# Minibinder mutations against a DUF218 domain-containing protein

Target, a DUF218 domain-containing protein: MLLDPETLRLSQLIWDYHHVNHLLSPADCILALGSHDTRVAERAAELFLEGFAPLLIFSGGLGRLTDDLWDEPEADKFARIARDLGVPADKILTENRSTNTGENIALTYALLQQHQIPVKRLILVQKPYMERRTFATFMKQWPGEPVEISVTSPQISFADYPNHEISQEMVINIMLGDLQRIRLYPPKGFQIYQDIPEEVWSAYEQLVRKGFTSHLMPEN

Starting binder: SPYEALRAVVEQILGQFQEEFGLSDEAVAELRAKVEKGEDIRGLMLEKARGKGYSPERIEKAVESYEERLAILADLMVAQLEAAQ

A model of the two together, with the target as the first chain:
Amino acid sequence: MLLDPETLRLSQLIWDYHHVNHLLSPADCILALGSHDTRVAERAAELFLEGFAPLLIFSGGLGRLTDDLWDEPEADKFARIARDLGVPADKILTENRSTNTGENIALTYALLQQHQIPVKRLILVQKPYMERRTFATFMKQWPGEPVEISVTSPQISFADYPNHEISQEMVINIMLGDLQRIRLYPPKGFQIYQDIPEEVWSAYEQLVRKGFTSHLMPEN
Amino acid sequence: SPYEALRAVVEQILGQFQEEFGLSDEAVAELRAKVEKGEDIRGLMLEKARGKGYSPERIEKAVESYEERLAILADLMVAQLEAAQ
């Protein structure tokens, strides 16, 4: 149940590495990427209501569910949350078919083209420990003219992030999986290359040896 | 290029469909050709998805998801080619 201090120290290094620490400035659109963490939708709605962009886009379809178990698309759920927080419905667009981050990006581009919405600057909103992966994926896979992006997330510390739906142990497993993908995905063309400091990679290896392996992909 | 970025996403989706339904490389190539031309692919996808013994309902639902994404991307790819000419 309780994680020992060394596990927490190593995990904090991984958490910090996943944050890109971008400064935010007004943009043409806010694009929030779907997940089970509705705090992402709340962060995106807050930024819109603070005037960071005139348009809010949610992208995300059904997650990895069984054939017999379908939930509403993540983009649709996030859009409802934003409306409940006061975002006007005519300022929200949804892309609700994508099944991964690369599809989020390409299908959002398609949506913007369909509506003839030009974009030079985007704010991307994702879970705290996915900011760096999101940045790297966008920079590689955006199919339009170059855009300036800033990536942000719910502003929650590693210590406070776990809640009734996600344990700190689960956060660690997911963070390690995302870090592994930062190394494995650039050769596959899914992300741009990003340096991983030796201290961060060493922390990853130590946490894997401690058994935090549930979100790792095979490396054979 | 914009076309190549869109094509890469199409290849990823086709690969997922291939893996889920056990398609041959030749079947995938046939689908790819139709996507690149912006042609209707639903009938061909339904035909190719039948080999694994899944229920008709599962096949139709899966094909709907794959086809909708591919059709959107195909329209963009065709538009990119037309703009380049």

All structures and outcomes here are computed predictions, not measurements.

## Design 1: L73Y

Q: What does L73Y do to the starting binder, our first reference?

A: Predicted binding is greatly reduced. Binder L73, on helix 4, rests against target L107, whereas the tyrosine variant cannot be placed reliably on the target. The larger ring probably does not fit. The reference stays.

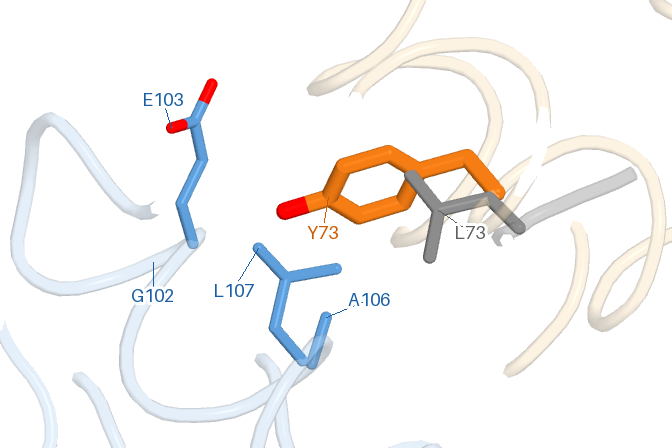
L73Y near target G102, E103, A106 and L107, with the old side chain gray, the new one orange and target residues blue. Dashes in these pictures mark polar contacts in a single prediction; the discussion ignores those that don't recur across predictions.

## Design 2: R69M

Q: What happens when R69M removes a charge from helix 4?

A: Predicted binding is essentially unchanged. Binder R69 touches target R97 and L107, hydrogen-bonds to T99 and forms a salt bridge with E103. Methionine keeps only the R97 and L107 contacts. The binder also shifts: its A5 and L6 reach target Y109, while its I72 and L73 leave target L107. Gains may offset losses, and R69 is retained.

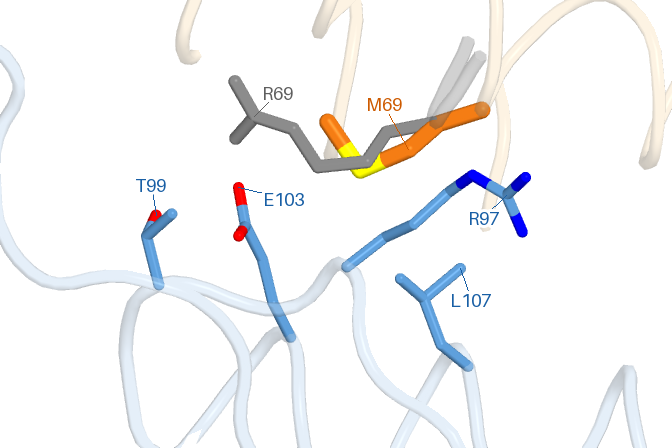
R69M with target R97, T99, E103 and L107.

## Design 3: A62L

Q: How does A62L, on helix 4, fare?

A: The modelled interaction gets stronger. Alanine makes no consistent contact, but leucine reaches target W70, plausibly burying nonpolar surface against the ring. Binder Q12 also meets target F190, and binder E20 forms a salt bridge with target R64, although binder R58 now lies near that same positive residue. This design becomes the reference.

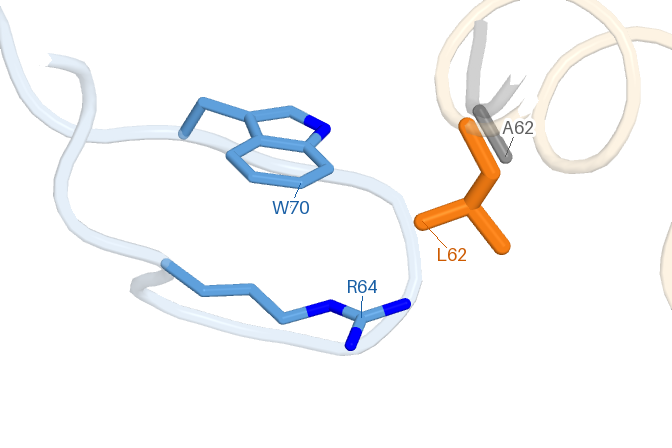
A62L beside target R64 and W70.

## Design 4: E20D and R58K

Q: What comes of pairing E20D on helix 1 with R58K on helix 4?

A: Predicted binding is improved. Binder position 20 trades its salt bridge with target R64 for contact with T66. Binder R58 pairs with target D67 and hydrogen-bonds to its backbone; lysine instead pairs with target D68, bonds to the T66 backbone and touches W70. Binder L62 moves from target W70 to L65.

Both mutations keep the charge but shorten the side chain, which may suit this part of the target. Neither can be credited alone, and both enter the reference.

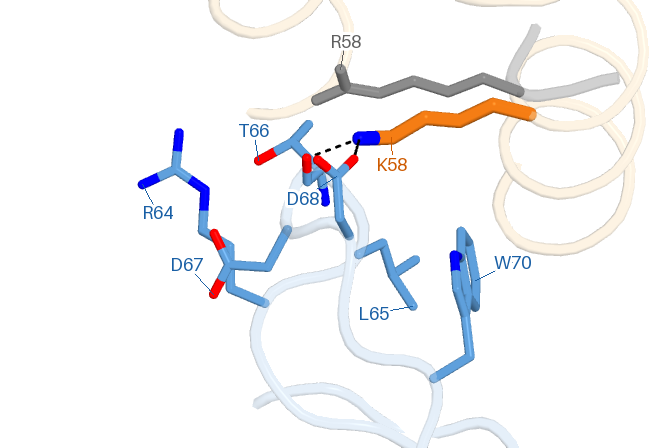
R58K among target R64, L65, T66, D67, D68 and W70.

## Design 5: L76Y

Q: What is the effect of L76Y on helix 4?

A: The modelled interaction gets much weaker. Leucine lies against target Y109 and A110, while tyrosine gives these up for Q113. That nonpolar patch seems to suit the more compact side chain, so L76 stays.

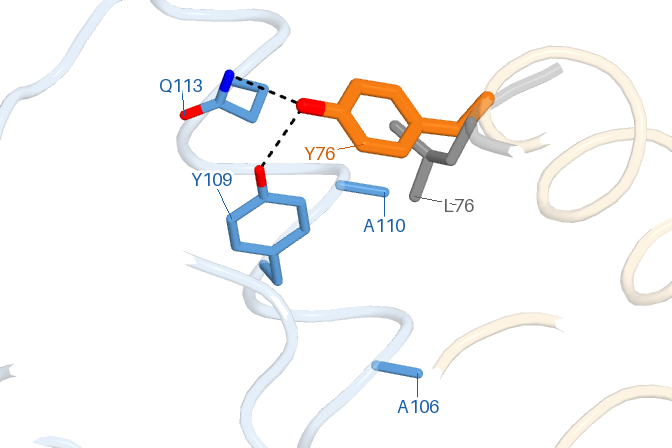
L76Y with target A106, Y109, A110 and Q113.

## Design 6: L73R and L76E

Q: What if L73R and L76E add charges to helix 4?

A: Predicted binding is sharply reduced. The leucines cover target L107, Y109 and A110, and without them no dependable arrangement emerges. Burying charges on this surface is probably costly, though the two effects cannot be separated. Neither mutation is kept.

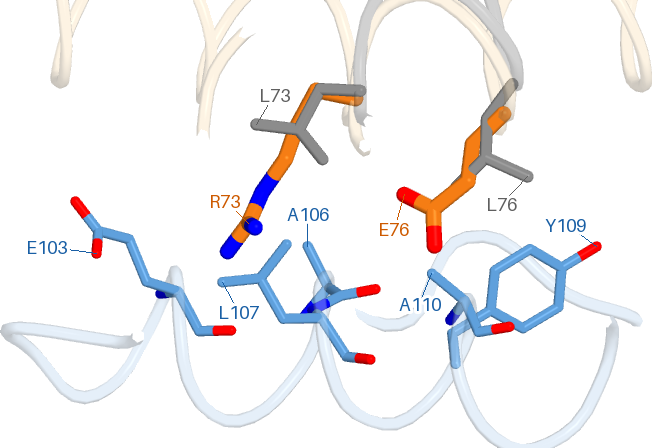
L73R and L76E, overlaid on the reference pose, with target E103, A106, L107, Y109 and A110.

## Design 7: S65Y

Q: How does the binder respond to S65Y on helix 4?

A: Its modelled interaction becomes far weaker. Serine only grazes target L65, and with tyrosine the binder's placement is uncertain. There may be no room for a ring, so light contact need not mean spare space. S65 remains.

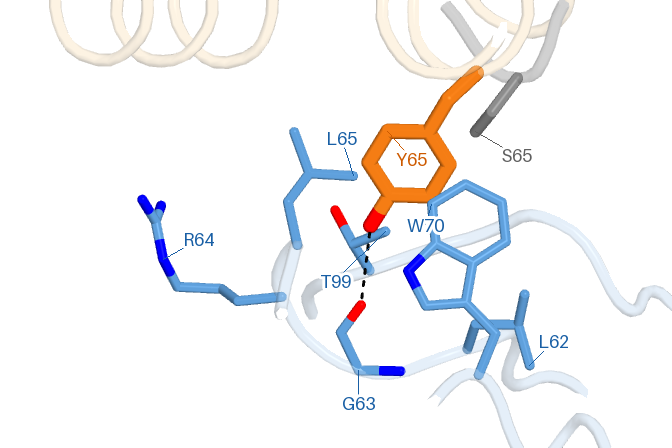
S65Y amid target L62, G63, R64, L65, W70 and T99.

## Design 8: K61N

Q: What follows from K61N on helix 4?

A: Predicted binding is reduced. Lysine leans on target W70, probably through its long hydrocarbon stem, while the shorter asparagine holds no lasting contact. Binder K58 loses W70 too. New contacts from binder A5 to target Q141 and binder V9 to target G102 apparently do not compensate, and K61 stays.

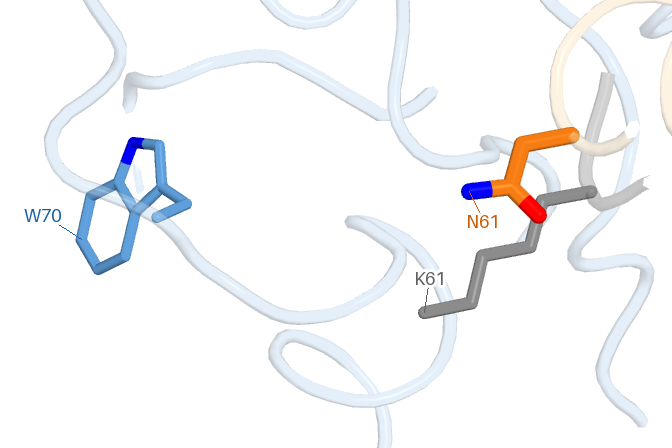
K61N next to target W70.

## Design 9: D20Y and R69H

Q: What do D20Y on helix 1 and R69H on helix 4 do together?

A: They greatly reduce predicted binding. In the reference, binder D20 touches target T66, and binder R69 engages target R97, T99, E103 and L107. The variant has no trustworthy docking position. Histidine may lack the reach of arginine, or tyrosine may crowd the target loop; either could be responsible. Both are dropped.

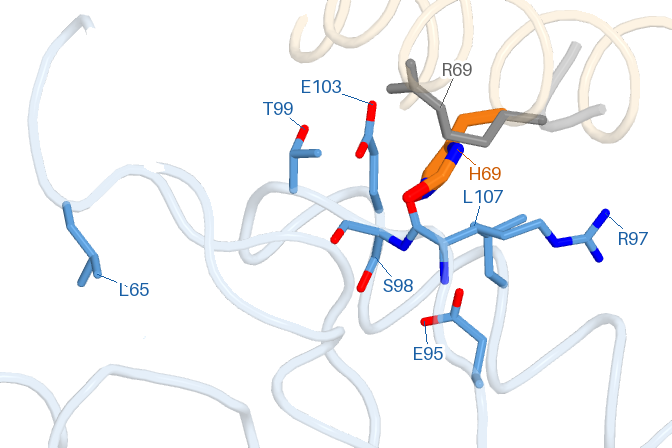
R69H with target L65, E95, R97, S98, T99, E103 and L107.

## Design 10: L73Y

Q: How does L73Y behave in a reference that now carries E20D, R58K and A62L?

A: The modelled interaction again gets much weaker. Replacing the leucine that sits on target L107 leaves no reliable complex. The same result in two backgrounds suggests a local problem of fit, and L73 is kept.

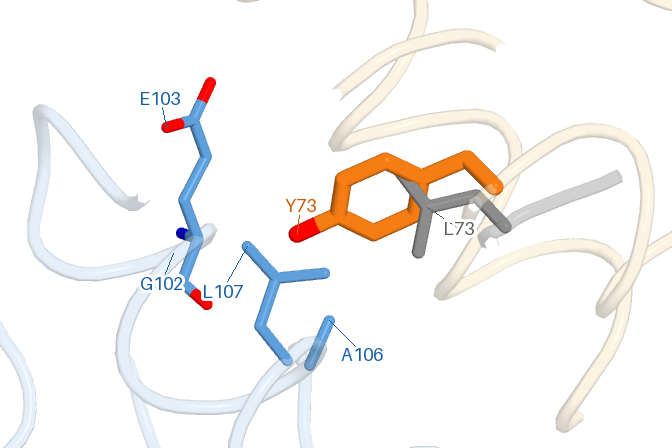
L73Y beside target G102, E103, A106 and L107.

## Design 11: L6A

Q: What happens when L6A shortens a side chain on helix 1?

A: Predicted binding is improved. Leucine touches target P143, while alanine has no regular partner. Elsewhere, binder P2, S65 and L73 gain contact with target Y109, L65 and A106, respectively. Removing bulk may let the helices settle more closely. L6A joins the reference.

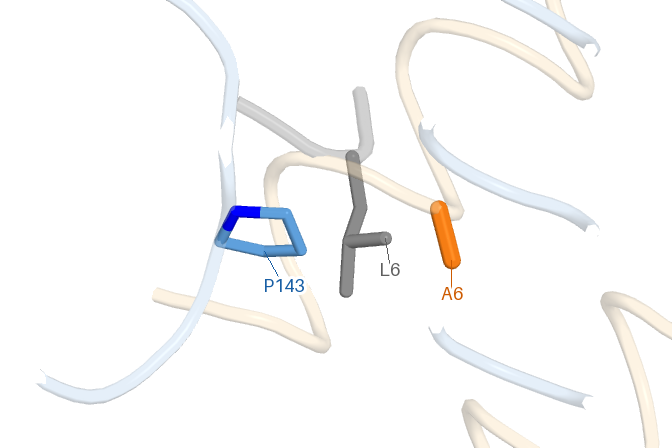
L6A near target P143.

## Design 12: D20E

Q: What results from D20E, which restores the starting residue on helix 1?

A: The modelled interaction gets stronger. Aspartate by now only brushes target T66, and glutamate makes no persistent contact. Binder K58 loses target T66 and approaches the like-charged R64, while binder L62 loses target L65. These contacts do not explain the gain. The mutation is carried forward.

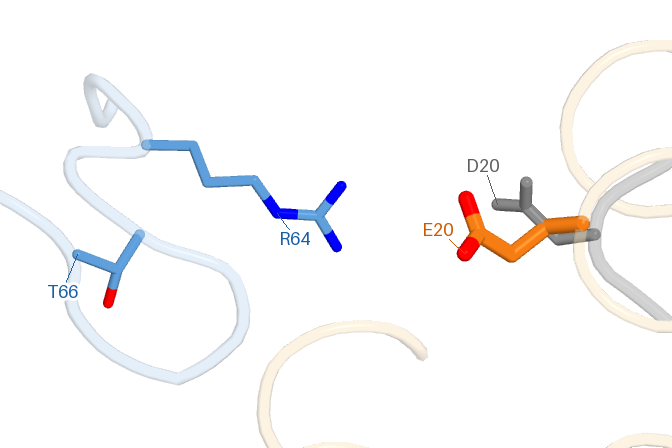
D20E with target R64 and T66.

## Design 13: L73V

Q: How does L73V on helix 4 compare with the reference?

A: Predicted binding is greatly reduced. Leucine sits against target A106 and L107, which valine hardly reaches. Binder P2 also loses target Y109, and binder R69 loses target L107. Taken with the tyrosine and arginine variants, this suggests a need for a nonpolar side chain of leucine's size and shape. L73 stays.

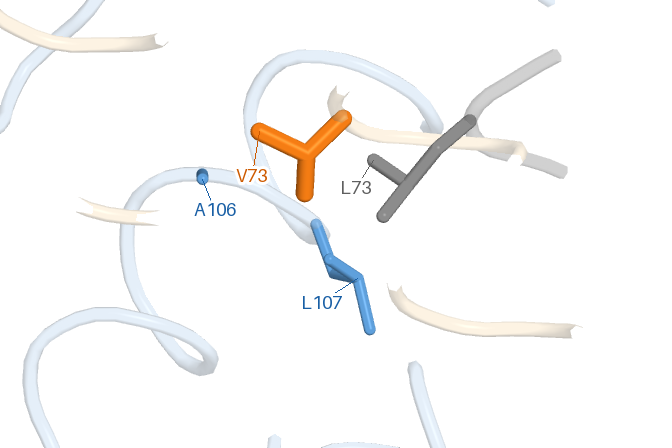
L73V facing target A106 and L107.

## Design 14: Q80H

Q: What does Q80H do, further along helix 4?

A: It makes the modelled interaction far weaker. Glutamine lightly touches target Q113; histidine lies against target Y109 instead, and binder L73 loses target A106. The ring may disturb the neighboring leucine packing. Q80 is retained.

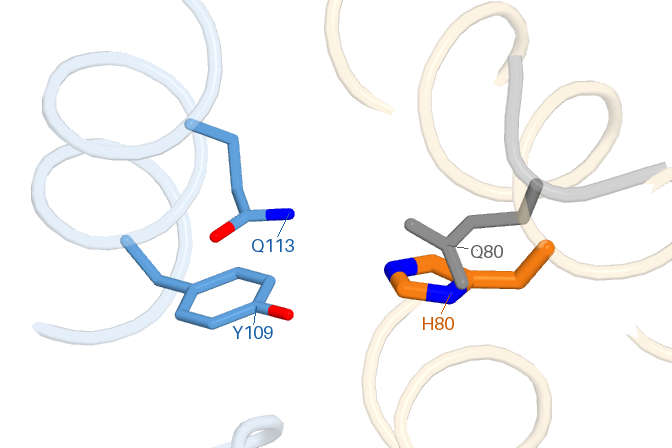
Q80H near target Y109 and Q113.

## Design 15: V9W

Q: What is the outcome of V9W on helix 1?

A: Predicted binding is reduced. Valine contacts target A106, and tryptophan extends this to G102 and E103. However, binder I13 loses target E103 and binder L73 loses target A106, suggesting that the bulky ring displaces its neighbors. V9 remains.

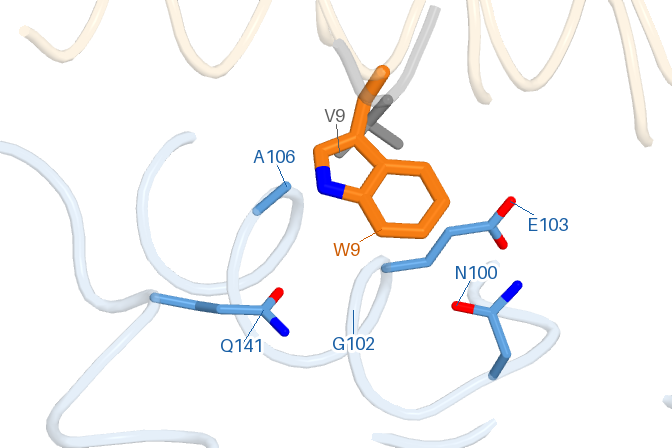
V9W with target N100, G102, E103, A106 and Q141.

## Design 16: E68I

Q: What if E68I makes a helix 4 position nonpolar?

A: Predicted binding is about the same. Glutamate both touches target R97 and forms a salt bridge with it, while isoleucine keeps just the contact. The charge pair seems dispensable, perhaps because nonpolar packing substitutes for it. The reference keeps E68.

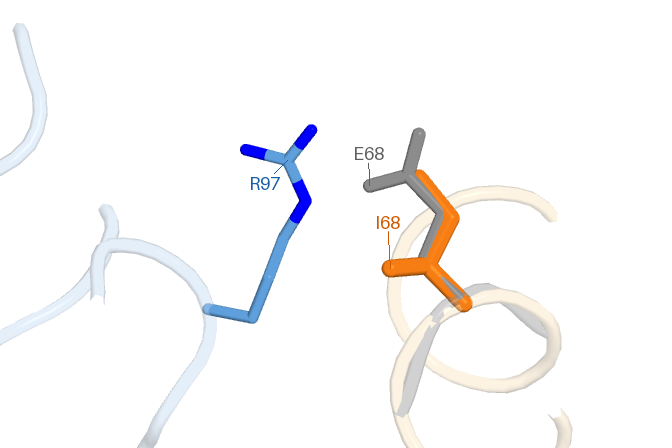
E68I beside target R97.

## The final design

Design 12 is the best overall, with predicted binding greatly improved over the start and a confidently modelled interface. It carries L6A, R58K and A62L, position 20 having returned to glutamate.

Final sequence: SPYEAARAVVEQILGQFQEEFGLSDEAVAELRAKVEKGEDIRGLMLEKARGKGYSPEKIEKLVESYEERLAILADLMVAQLEAAQ

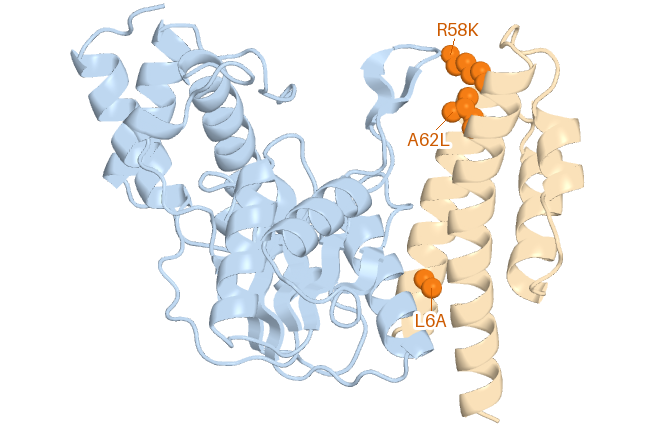
The final complex, with the target pale blue, the binder pale orange and the L6A, R58K and A62L side chains as orange spheres.

## What this target wants from a binder

The predictions favor leucines at binder positions 73 and 76, covering the target helix at A106, L107, Y109 and A110. From helix 1, a compact V9 meets target A106 and I13 meets target E103, while position 6 does better with alanine than leucine.

At target W70, they favor side chains with hydrocarbon reach: binder K61 and L62. Nearby, binder K58 hydrogen-bonds to the backbone of target D67, though its contribution is never isolated. Binder E68 and R69 pair with target R97 and E103, respectively, yet isoleucine at 68 or methionine at 69 is tolerated, so those charges appear less critical than the leucine packing.

The predictions argue against the aromatic replacements tried at binder positions 9, 65, 73, 76 and 80, against shortening 61 or 73, and against charging 73 and 76 together. Judge each new contact by what its neighbors lose as well as by what it adds.